Antibody Fv design against a Terrabacteria toxin-antitoxin system protein

The target was a toxin-antitoxin system protein from the Terrabacteria group: MKKLISCAFNIDTACVELHFTDGSIYSINCTAVENEVADNRFQRAELDYLIYNDPLAYADLVLNGDVEAYLNAVTEYQTYEK

The starting Fv, with heavy (H:) and light (L:) chains each numbered sequentially, was: VH: QVQLQESGPGLVKPSETLSLTCTVSGFSDEFVSIHWVRQAPGKGLEWLGVIYTWFYETYNTPFTSRLTISVDTSKNQFSLKLSSVTAADTAVYYCARDEAFALDHWGQGTLVTVSS VL: EIVLTQSPDFQSVTPKEKVTITCRASQSVRRLFHWYQQKPDQSPKLLIKHVSKSVSGIPSRFSGSGSGTDFTLTINSLEAEDAATYYCQQSLGSPVTFGQGTKLEIK

Predicted structure:
């Protein structure tokens, strides 16, 4: 069973990288995720907040969650799309 | 539909290790995040820890020396082990699934009594 | 650690009244803030997520509001089955924390 060693944003590749005890690496392309799921600058800013401040939470959301529903819920107050 | 069920012995002797299992069903993703929460009789909710989808664990500070959370992905079973228990560890123990940072599904809970 | 302080600890209420429960966080939790209902001898149940988002199967009389550090759960017309303990919870910081709970009773 592999375990996570680290989860961090790599600014050079624009990826959140997960490194495991067996030497494997999962890379989440943050630019691709933003292009796929973010509808406005507030939603992009929310993803950037997670990437910069809590890359583990970012990875959990992307791999396990409904990212679009989450972004809509937490940025609803800030959008002008009413 | 997602279901969680806690199981384990209801009675544990002081100084021994409390061991519980949470079985998760109705969830087909290979990655899931499970929290453990307990509630002493007549008291509030106390967060114990979480295991993330890639087997990284975080524990509440008072438990870092006594608590182990783990997963067996082949059985969709999550385990909690709490060592050196005392009467203060008597509580109902819950497992709960994390979805977008909210605990949207909870098990029914299992009462563990620590008694001589 | 982010401390959540609920108010009141206990409230005895009459059916059909509007009930308000507040929760204050010791620092901003942004919108990673949720409410749970726990009836006697039952598991907690997610009631409102992300401050104000409804949860499937929860009656529309429950609503949430607030942001940052100050949050409110409102029950617009109390029903007898709403007698329960209510907990707020934040998921921005580690460790995850709950409020101390607010018990509602029917007069």
């Amino acid at each position: 069973m592999k375990k996570l060693i680290s989860c961090a944003f790599n600014i050079d590749t624009a990826c959140v990288e997960l490194h495991f005890t067996d030497g494997s690496i999962y890379s989440i392309n943050c630019t691709a995720v933003e292009n796929e799921v973010a509808d406005n600058r507030f939603q992009r800013a929310e993803l950037d907040y997670l990437i910069y401040n809590d890359p583990l939470a970012y990875a959990d959301l992307v791999l396990n969650g409904d990212v679009e529903a989450y972004l809509n819920a937490v940025t609803e107050y800030q959008t002008y799309e009413k | 539909q997602v279901q969680l069920q806690e199981s384990g012995p209801g009675l544990v002797k002081p100084s021994e290790t409390l061991s519980l299992t949470c079985t998760v069903s109705g969830f087909s993703d290979e990655f899931v995040s499970i929290h453990w929460v307990r509630q002493a009789p007549g008291k509030g909710l106390e967060w114990l820890g979480v295991i993330y989808t890639w087997f990284y664990e975080t524990y509440n500070t008072p438990f870092t020396s006594r608590l182990t959370i783990s997963v067996d992905t082949s059985k969709n079973q999550f385990s909690l082990k709490l060592s050196s228990v005392t009467a203060a560890d008597t509580a109902v123990y819950y497992c709960a699934r994390d979805e977008a940072f909210a605990l949207d599904h909870w098990g029914q809970g299992t009462l563990v009594t620590v008694s001589s | 650690e982010i401390v959540l302080t609920q108010s009141p600890d206990f409230q005895s209420v009459t059916p059909k009244e509007k009930v308000t429960i507040t929760c204050r966080a010791s620092q901003s939790v942004r919108r990673l803030f949720h409410w749970y209902q726990q009836k006697p001898d039952q598991s907690p149940k997610l009631l409102i997520k992300h401050v104000s988002k409804s949860v499937s199967g929860i009656p529309s009389r429950f609503s949430g509001s607030g942001s940052g550090t100050d949050f409110t759960l409102t029950i617009n017309s109390l029903e007898a089955e709403d007698a329960a303990t209510y907990y707020c919870q934040q998921s921005l910081g580690s460790p995850v924390t709950f409020g101390q709970g607010t018990k509602l009773e029917i007069k």

All structures and binding effects described here came from computation, not experiment.

The first trial made the replacement L:Ser94Arg in CDR-L3, where the serine had no stable contact with the target. Predicted affinity was higher, and this design became the parent. The arginine found no lasting partner either, although H:Phe101 gained packing against target Leu50. The contacts offered no direct explanation for the gain.

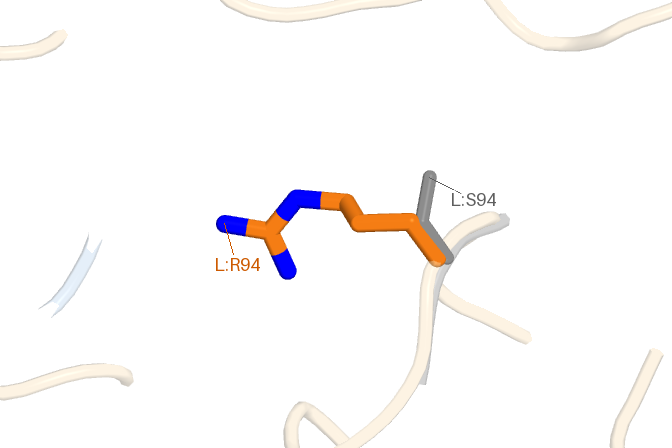
L:Ser94Arg, with the old side chain gray and the new one orange; target residues, blue in close-ups, were too distant to draw here. Throughout, dashed lines are the polar contacts of just the one model drawn; only those that persist from model to model count as bonds in the text.

H:Tyr52Arg/L:Arg30Met replaced a CDR-H2 tyrosine lying against target Leu56 and Asp60, and a CDR-L1 arginine that formed a salt bridge with target Glu46 and touched Tyr49. Predicted affinity was much lower. The complex could not be modelled reliably. Loss of the salt bridge was a plausible cause, but the two replacements could not be separated.

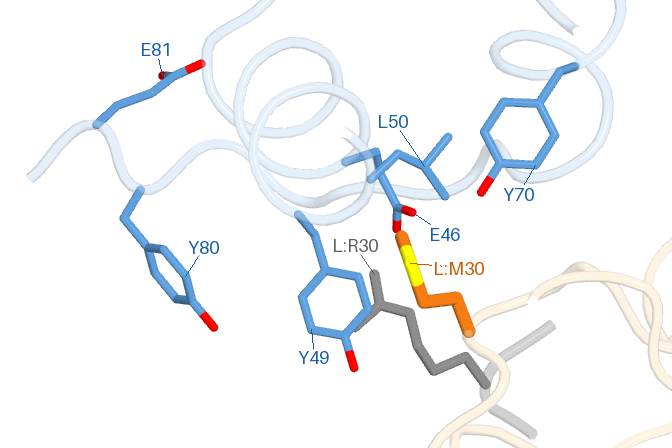
L:Arg30Met with target Glu46, Tyr49, Leu50, Tyr70, Tyr80 and Glu81.

In CDR-H1, H:Phe31Ala removed a ring that rested on target Leu63 in the parent. The variant had lower predicted affinity and no dependable binding pose. Alanine was probably too short to preserve that hydrophobic contact.

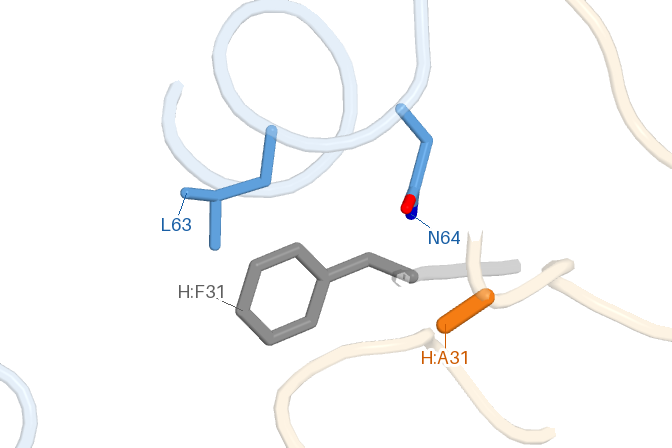
H:Phe31Ala laid onto the parent's pose, beside target Leu63 and Asn64.

H:Tyr52Asn/H:Phe55Gly changed two CDR-H2 aromatics, the tyrosine against target Leu56 and Asp60 and the phenylalanine against target Lys2. Predicted affinity fell far below the parent's, and the binder's placement was uncertain. Removing both rings while adding a flexible glycine may have loosened the loop.

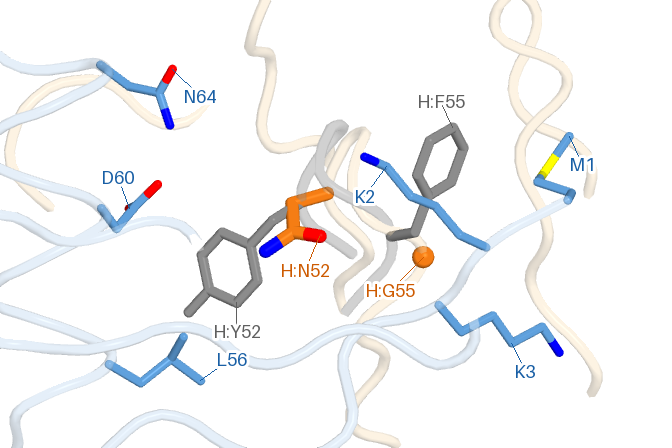
H:Tyr52Asn/H:Phe55Gly with target Met1, Lys2, Lys3, Leu56, Asp60 and Asn64.

Next came H:Phe101Asp/L:Arg30Leu. The CDR-H3 phenylalanine sat among target Leu50, Ala57, Leu61 and Tyr70, while the arginine met target Glu46 and Tyr49. The pair gave much lower predicted affinity and no trustworthy pose. Burying a carboxylate in a hydrophobic patch was probably costly, though the missing salt bridge could also have accounted for the drop.

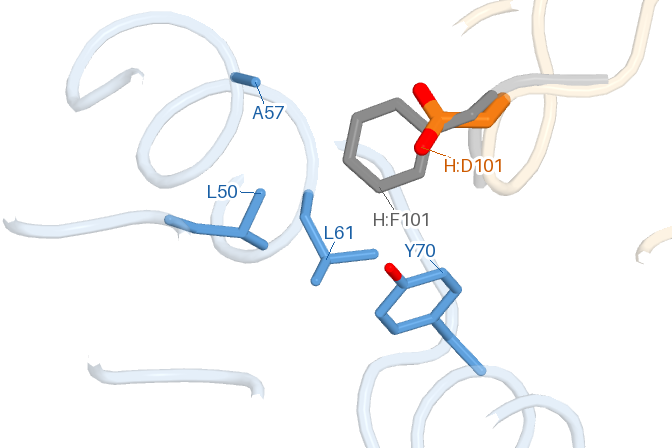
H:Phe101Asp laid onto the parent's pose, among target Leu50, Ala57, Leu61 and Tyr70.

H:Glu99Arg/L:Leu32Ile altered a CDR-H3 glutamate hydrogen-bonded to the backbone of target Asp66 and a CDR-L1 leucine touching target Tyr70. Predicted affinity came out higher, and both replacements were carried forward. The arginine lay against target Asp66, formed a salt bridge with it and hydrogen-bonded to the Asn64 backbone. The isoleucine kept the Tyr70 contact, while H:Phe101 lost target Leu50. Reversing the charge beside an aspartate seemed the likelier source of the gain, but it was not tested alone.

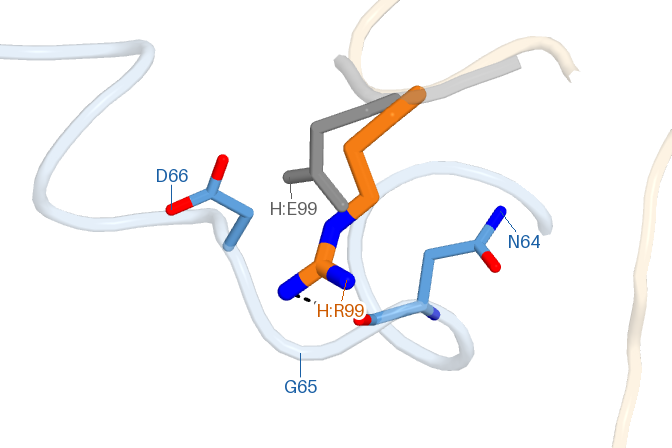
H:Glu99Arg with target Asn64, Gly65 and Asp66.

H:Tyr52Leu put an aliphatic side chain in place of the ring against target Leu56 and Asp60. Predicted affinity was essentially unchanged, so the parent stayed. Leucine retained only Leu56, but neighbouring H:Thr53 picked up target Asp60 and Leu63, which may have compensated. The ring itself appeared dispensable.

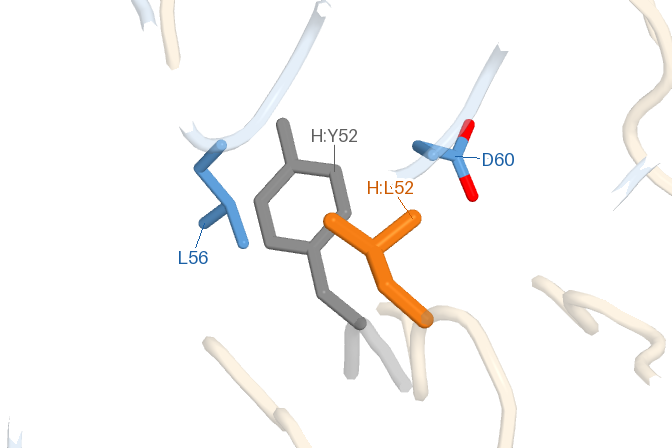
H:Tyr52Leu with target Leu56 and Asp60.

L:Arg30Ser changed only the arginine that paired with target Glu46 and leaned on Tyr49. The result was a much lower predicted affinity, with no well-defined pose. Serine presumably lacked both the charge and the reach for this site. Losing this arginine might therefore have been enough to explain the earlier pairs that removed it.

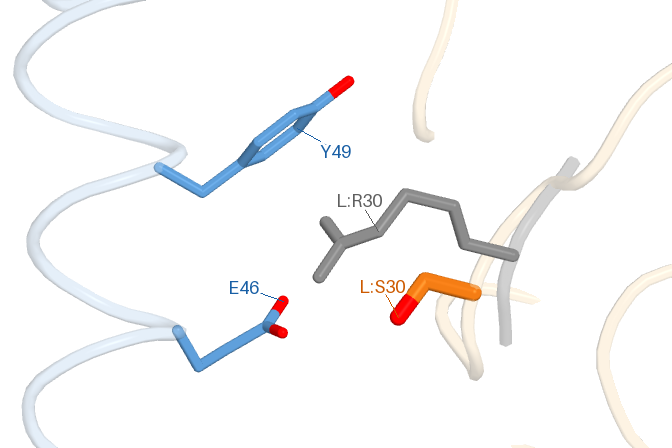
L:Arg30Ser with target Glu46 and Tyr49.

In CDR-H3, H:Asp98Tyr replaced an aspartate close to the like charge of target Asp60. Predicted affinity stayed about level, and the replacement was not kept. The tyrosine and H:Phe31 both packed against Asp60, and H:Trp54 gained target Phe20. Either the apparent repulsion cost little, or accommodating the ring offset its relief.

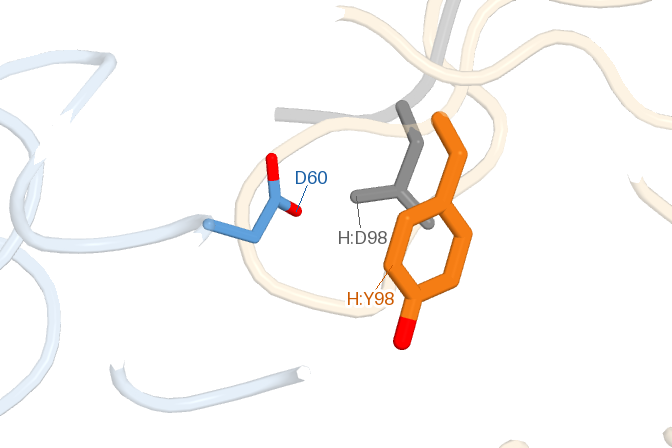
H:Asp98Tyr with target Asp60.

H:Phe31Leu/H:Asp98Arg exchanged the ring on target Leu63 and reversed the charge near target Asp60. Predicted affinity was lower than the parent's. The arginine formed a salt bridge with Asp60 and H:Phe101 regained target Leu50, but the leucine had no consistent contact and H:Ser33 lost its hydrogen bond to Asp60. The losses apparently outweighed the new ion pair, in keeping with the earlier cost of shortening H:Phe31.

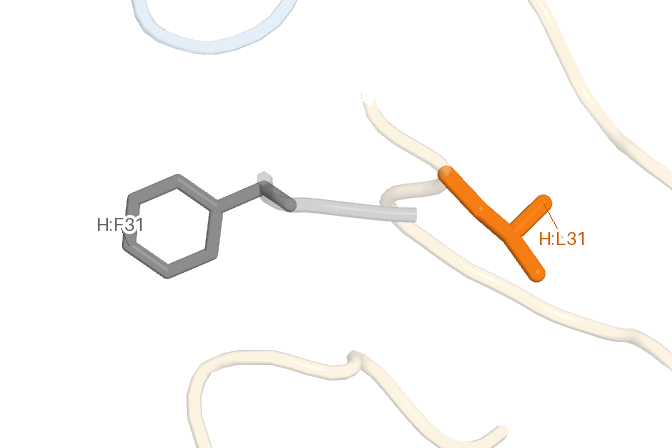
H:Phe31Leu, with the parent laid onto the new pose and no target residue near enough to draw.

H:Ala100Asn introduced an amide at a CDR-H3 position where alanine touched target Tyr70. With higher predicted affinity, this variant became the parent. The asparagine lay against target Asp66 and hydrogen-bonded to its backbone, while H:Arg99 lost its salt bridge to that residue. A compact polar group seemed to suit this target loop well enough to repay the loss.

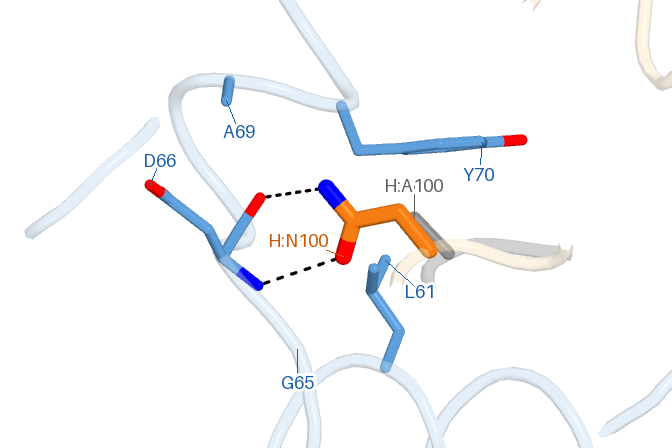
H:Ala100Asn with target Leu61, Gly65, Asp66, Ala69 and Tyr70.

H:Asn100Val then swapped that asparagine, bonded to the target Asp66 backbone, for a branched hydrophobic residue. Predicted affinity dropped sharply. Valine touched target Asp66 and Tyr70 but made no hydrogen bond. Elsewhere, H:Ser33 lost a hydrogen bond to target Asn64, H:Phe55 lost target Phe20, and L:Arg31 lost target Tyr77. These scattered losses suggested that valine disturbed the seating of the whole Fv.

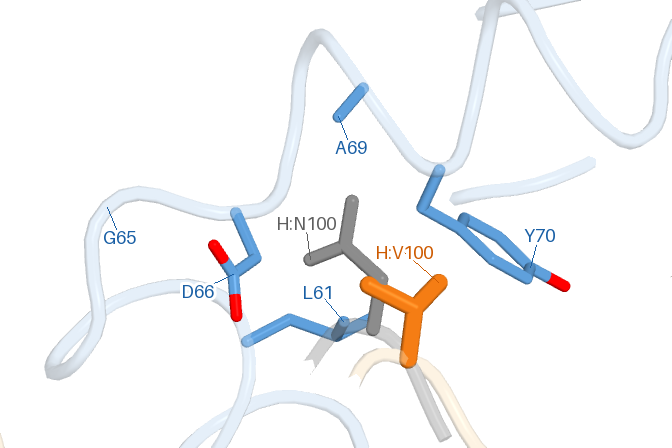
H:Asn100Val with target Leu61, Gly65, Asp66, Ala69 and Tyr70.

H:Asn100Arg placed a long cationic side chain where the asparagine met target Asp66. Predicted affinity was far lower, and no reliable pose emerged. Although its charge complemented the aspartate, arginine was probably too large for the space.

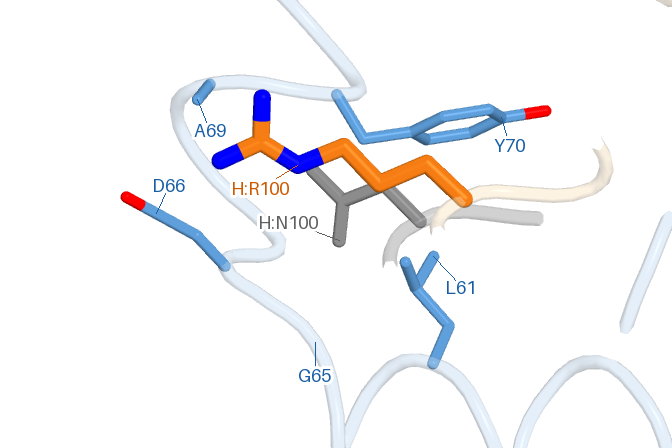
H:Asn100Arg with target Leu61, Gly65, Asp66, Ala69 and Tyr70.

H:Asn100Ala/H:Phe101Leu replaced the asparagine on target Asp66 together with the ring against target Ala57, Leu61 and Tyr70. This design had much lower predicted affinity. Alanine touched Tyr70 and kept a backbone hydrogen bond with Asp66, while leucine reached only Tyr70. Undoing the earlier asparagine gain likely explained part of the decline, and poorer filling of the hydrophobic patch may have added to it.

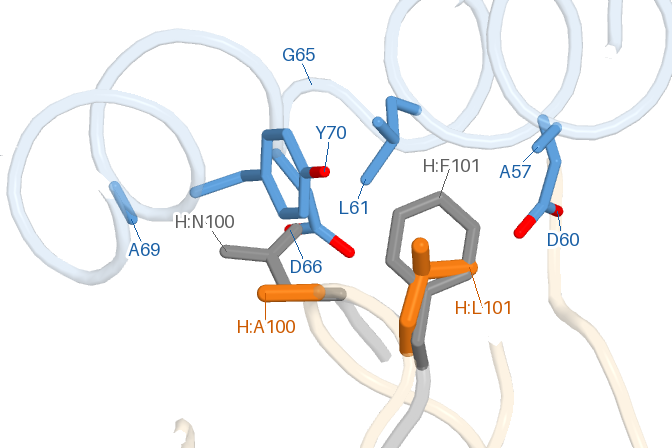
H:Asn100Ala/H:Phe101Leu with target residues including Ala57, Leu61, Asp66 and Tyr70.

H:Phe55Asp/L:Lys53Thr spanned CDR-H2 and CDR-L2. In this parent, the phenylalanine contacted target Leu4, Leu18, Phe20 and Leu63 and shared a main-chain hydrogen bond with Leu4. The lysine touched target Ala73 and formed a salt bridge with Glu76. Predicted affinity was higher, and both replacements were kept. The aspartate lay against target Lys3, and the threonine only grazed Ala73. H:Trp54 took over the Leu4 hydrogen bond and the packing on Leu18 and Phe20, while H:Ser33 lost its bond to target Asp60 and H:Glu57 its salt bridge to target Lys3. Tryptophan may have filled the hydrophobic site better, although neither replacement could be credited alone.

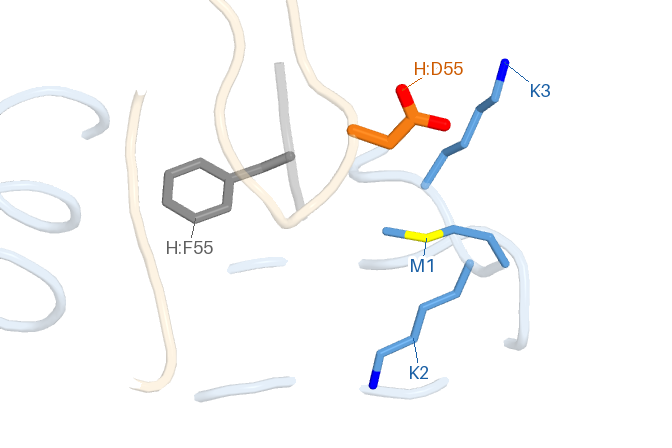
H:Phe55Asp with target Met1, Lys2 and Lys3, the parent laid onto the new pose.

H:Tyr56Phe removed the hydroxyl from a CDR-H2 ring resting on target Leu4 and Leu56. Predicted affinity was about the same, and the parent was retained. Phenylalanine made the same contacts, suggesting that the hydroxyl contributed little.

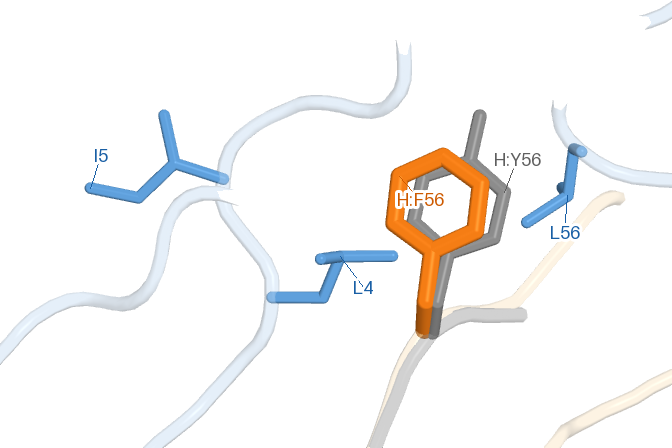
H:Tyr56Phe with target Leu4, Ile5 and Leu56.

The best design carried H:Phe55Asp/H:Glu99Arg/H:Ala100Asn/L:Leu32Ile/L:Lys53Thr/L:Ser94Arg and had much higher predicted affinity than the start: VH: QVQLQESGPGLVKPSETLSLTCTVSGFSDEFVSIHWVRQAPGKGLEWLGVIYTWDYETYNTPFTSRLTISVDTSKNQFSLKLSSVTAADTAVYYCARDRNFALDHWGQGTLVTVSS VL: EIVLTQSPDFQSVTPKEKVTITCRASQSVRRIFHWYQQKPDQSPKLLIKHVSTSVSGIPSRFSGSGSGTDFTLTINSLEAEDAATYYCQQSLGRPVTFGQGTKLEIK

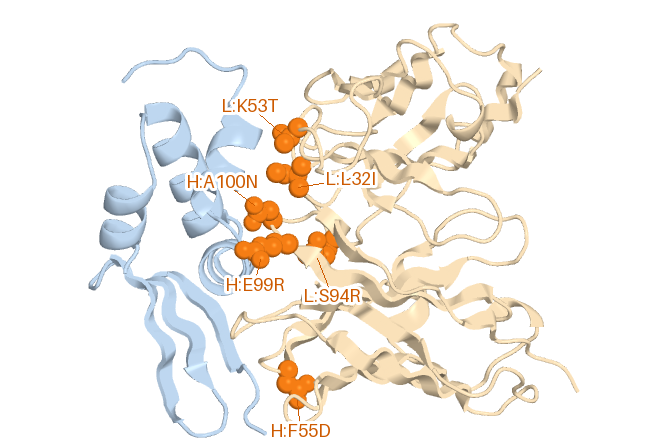
The final complex, with the target pale blue, the binder pale orange and side chains that differ from the start as orange spheres.

Overall, the predictions favored large aromatic side chains on the target's hydrophobic surfaces: H:Trp54 against Leu4, Leu18, Phe20, Leu56 and Leu63, H:Phe101 against Ala57, Leu61 and Tyr70, and H:Phe31 on Leu63. Around these, they favored L:Arg30 beside target Glu46 and Tyr49, and the compact amide of H:Asn100 at the target Asp66 backbone. L:Arg31, L:Ile32 and L:His50 covered the target's Tyr70 to Tyr77 stretch, though none was tested alone. H:Arg99 with L:Ile32, and H:Asp55 with L:Thr53, were supported only as pairs, and L:Arg94 helped without an evident contact. Leucine for H:Tyr52, phenylalanine for H:Tyr56 and tyrosine for H:Asp98 were tolerated without benefit.

The predictions argued against removing L:Arg30, shortening H:Phe31, or putting valine or arginine in place of H:Asn100. On the evidence of paired replacements, they also disfavored a smaller or charged substitute for H:Phe101, and stripping the rings from H:Tyr52 and H:Phe55 together. Salt bridges alone were a poor guide, since predicted affinity fell in one design that gained one and rose in others that gave them up.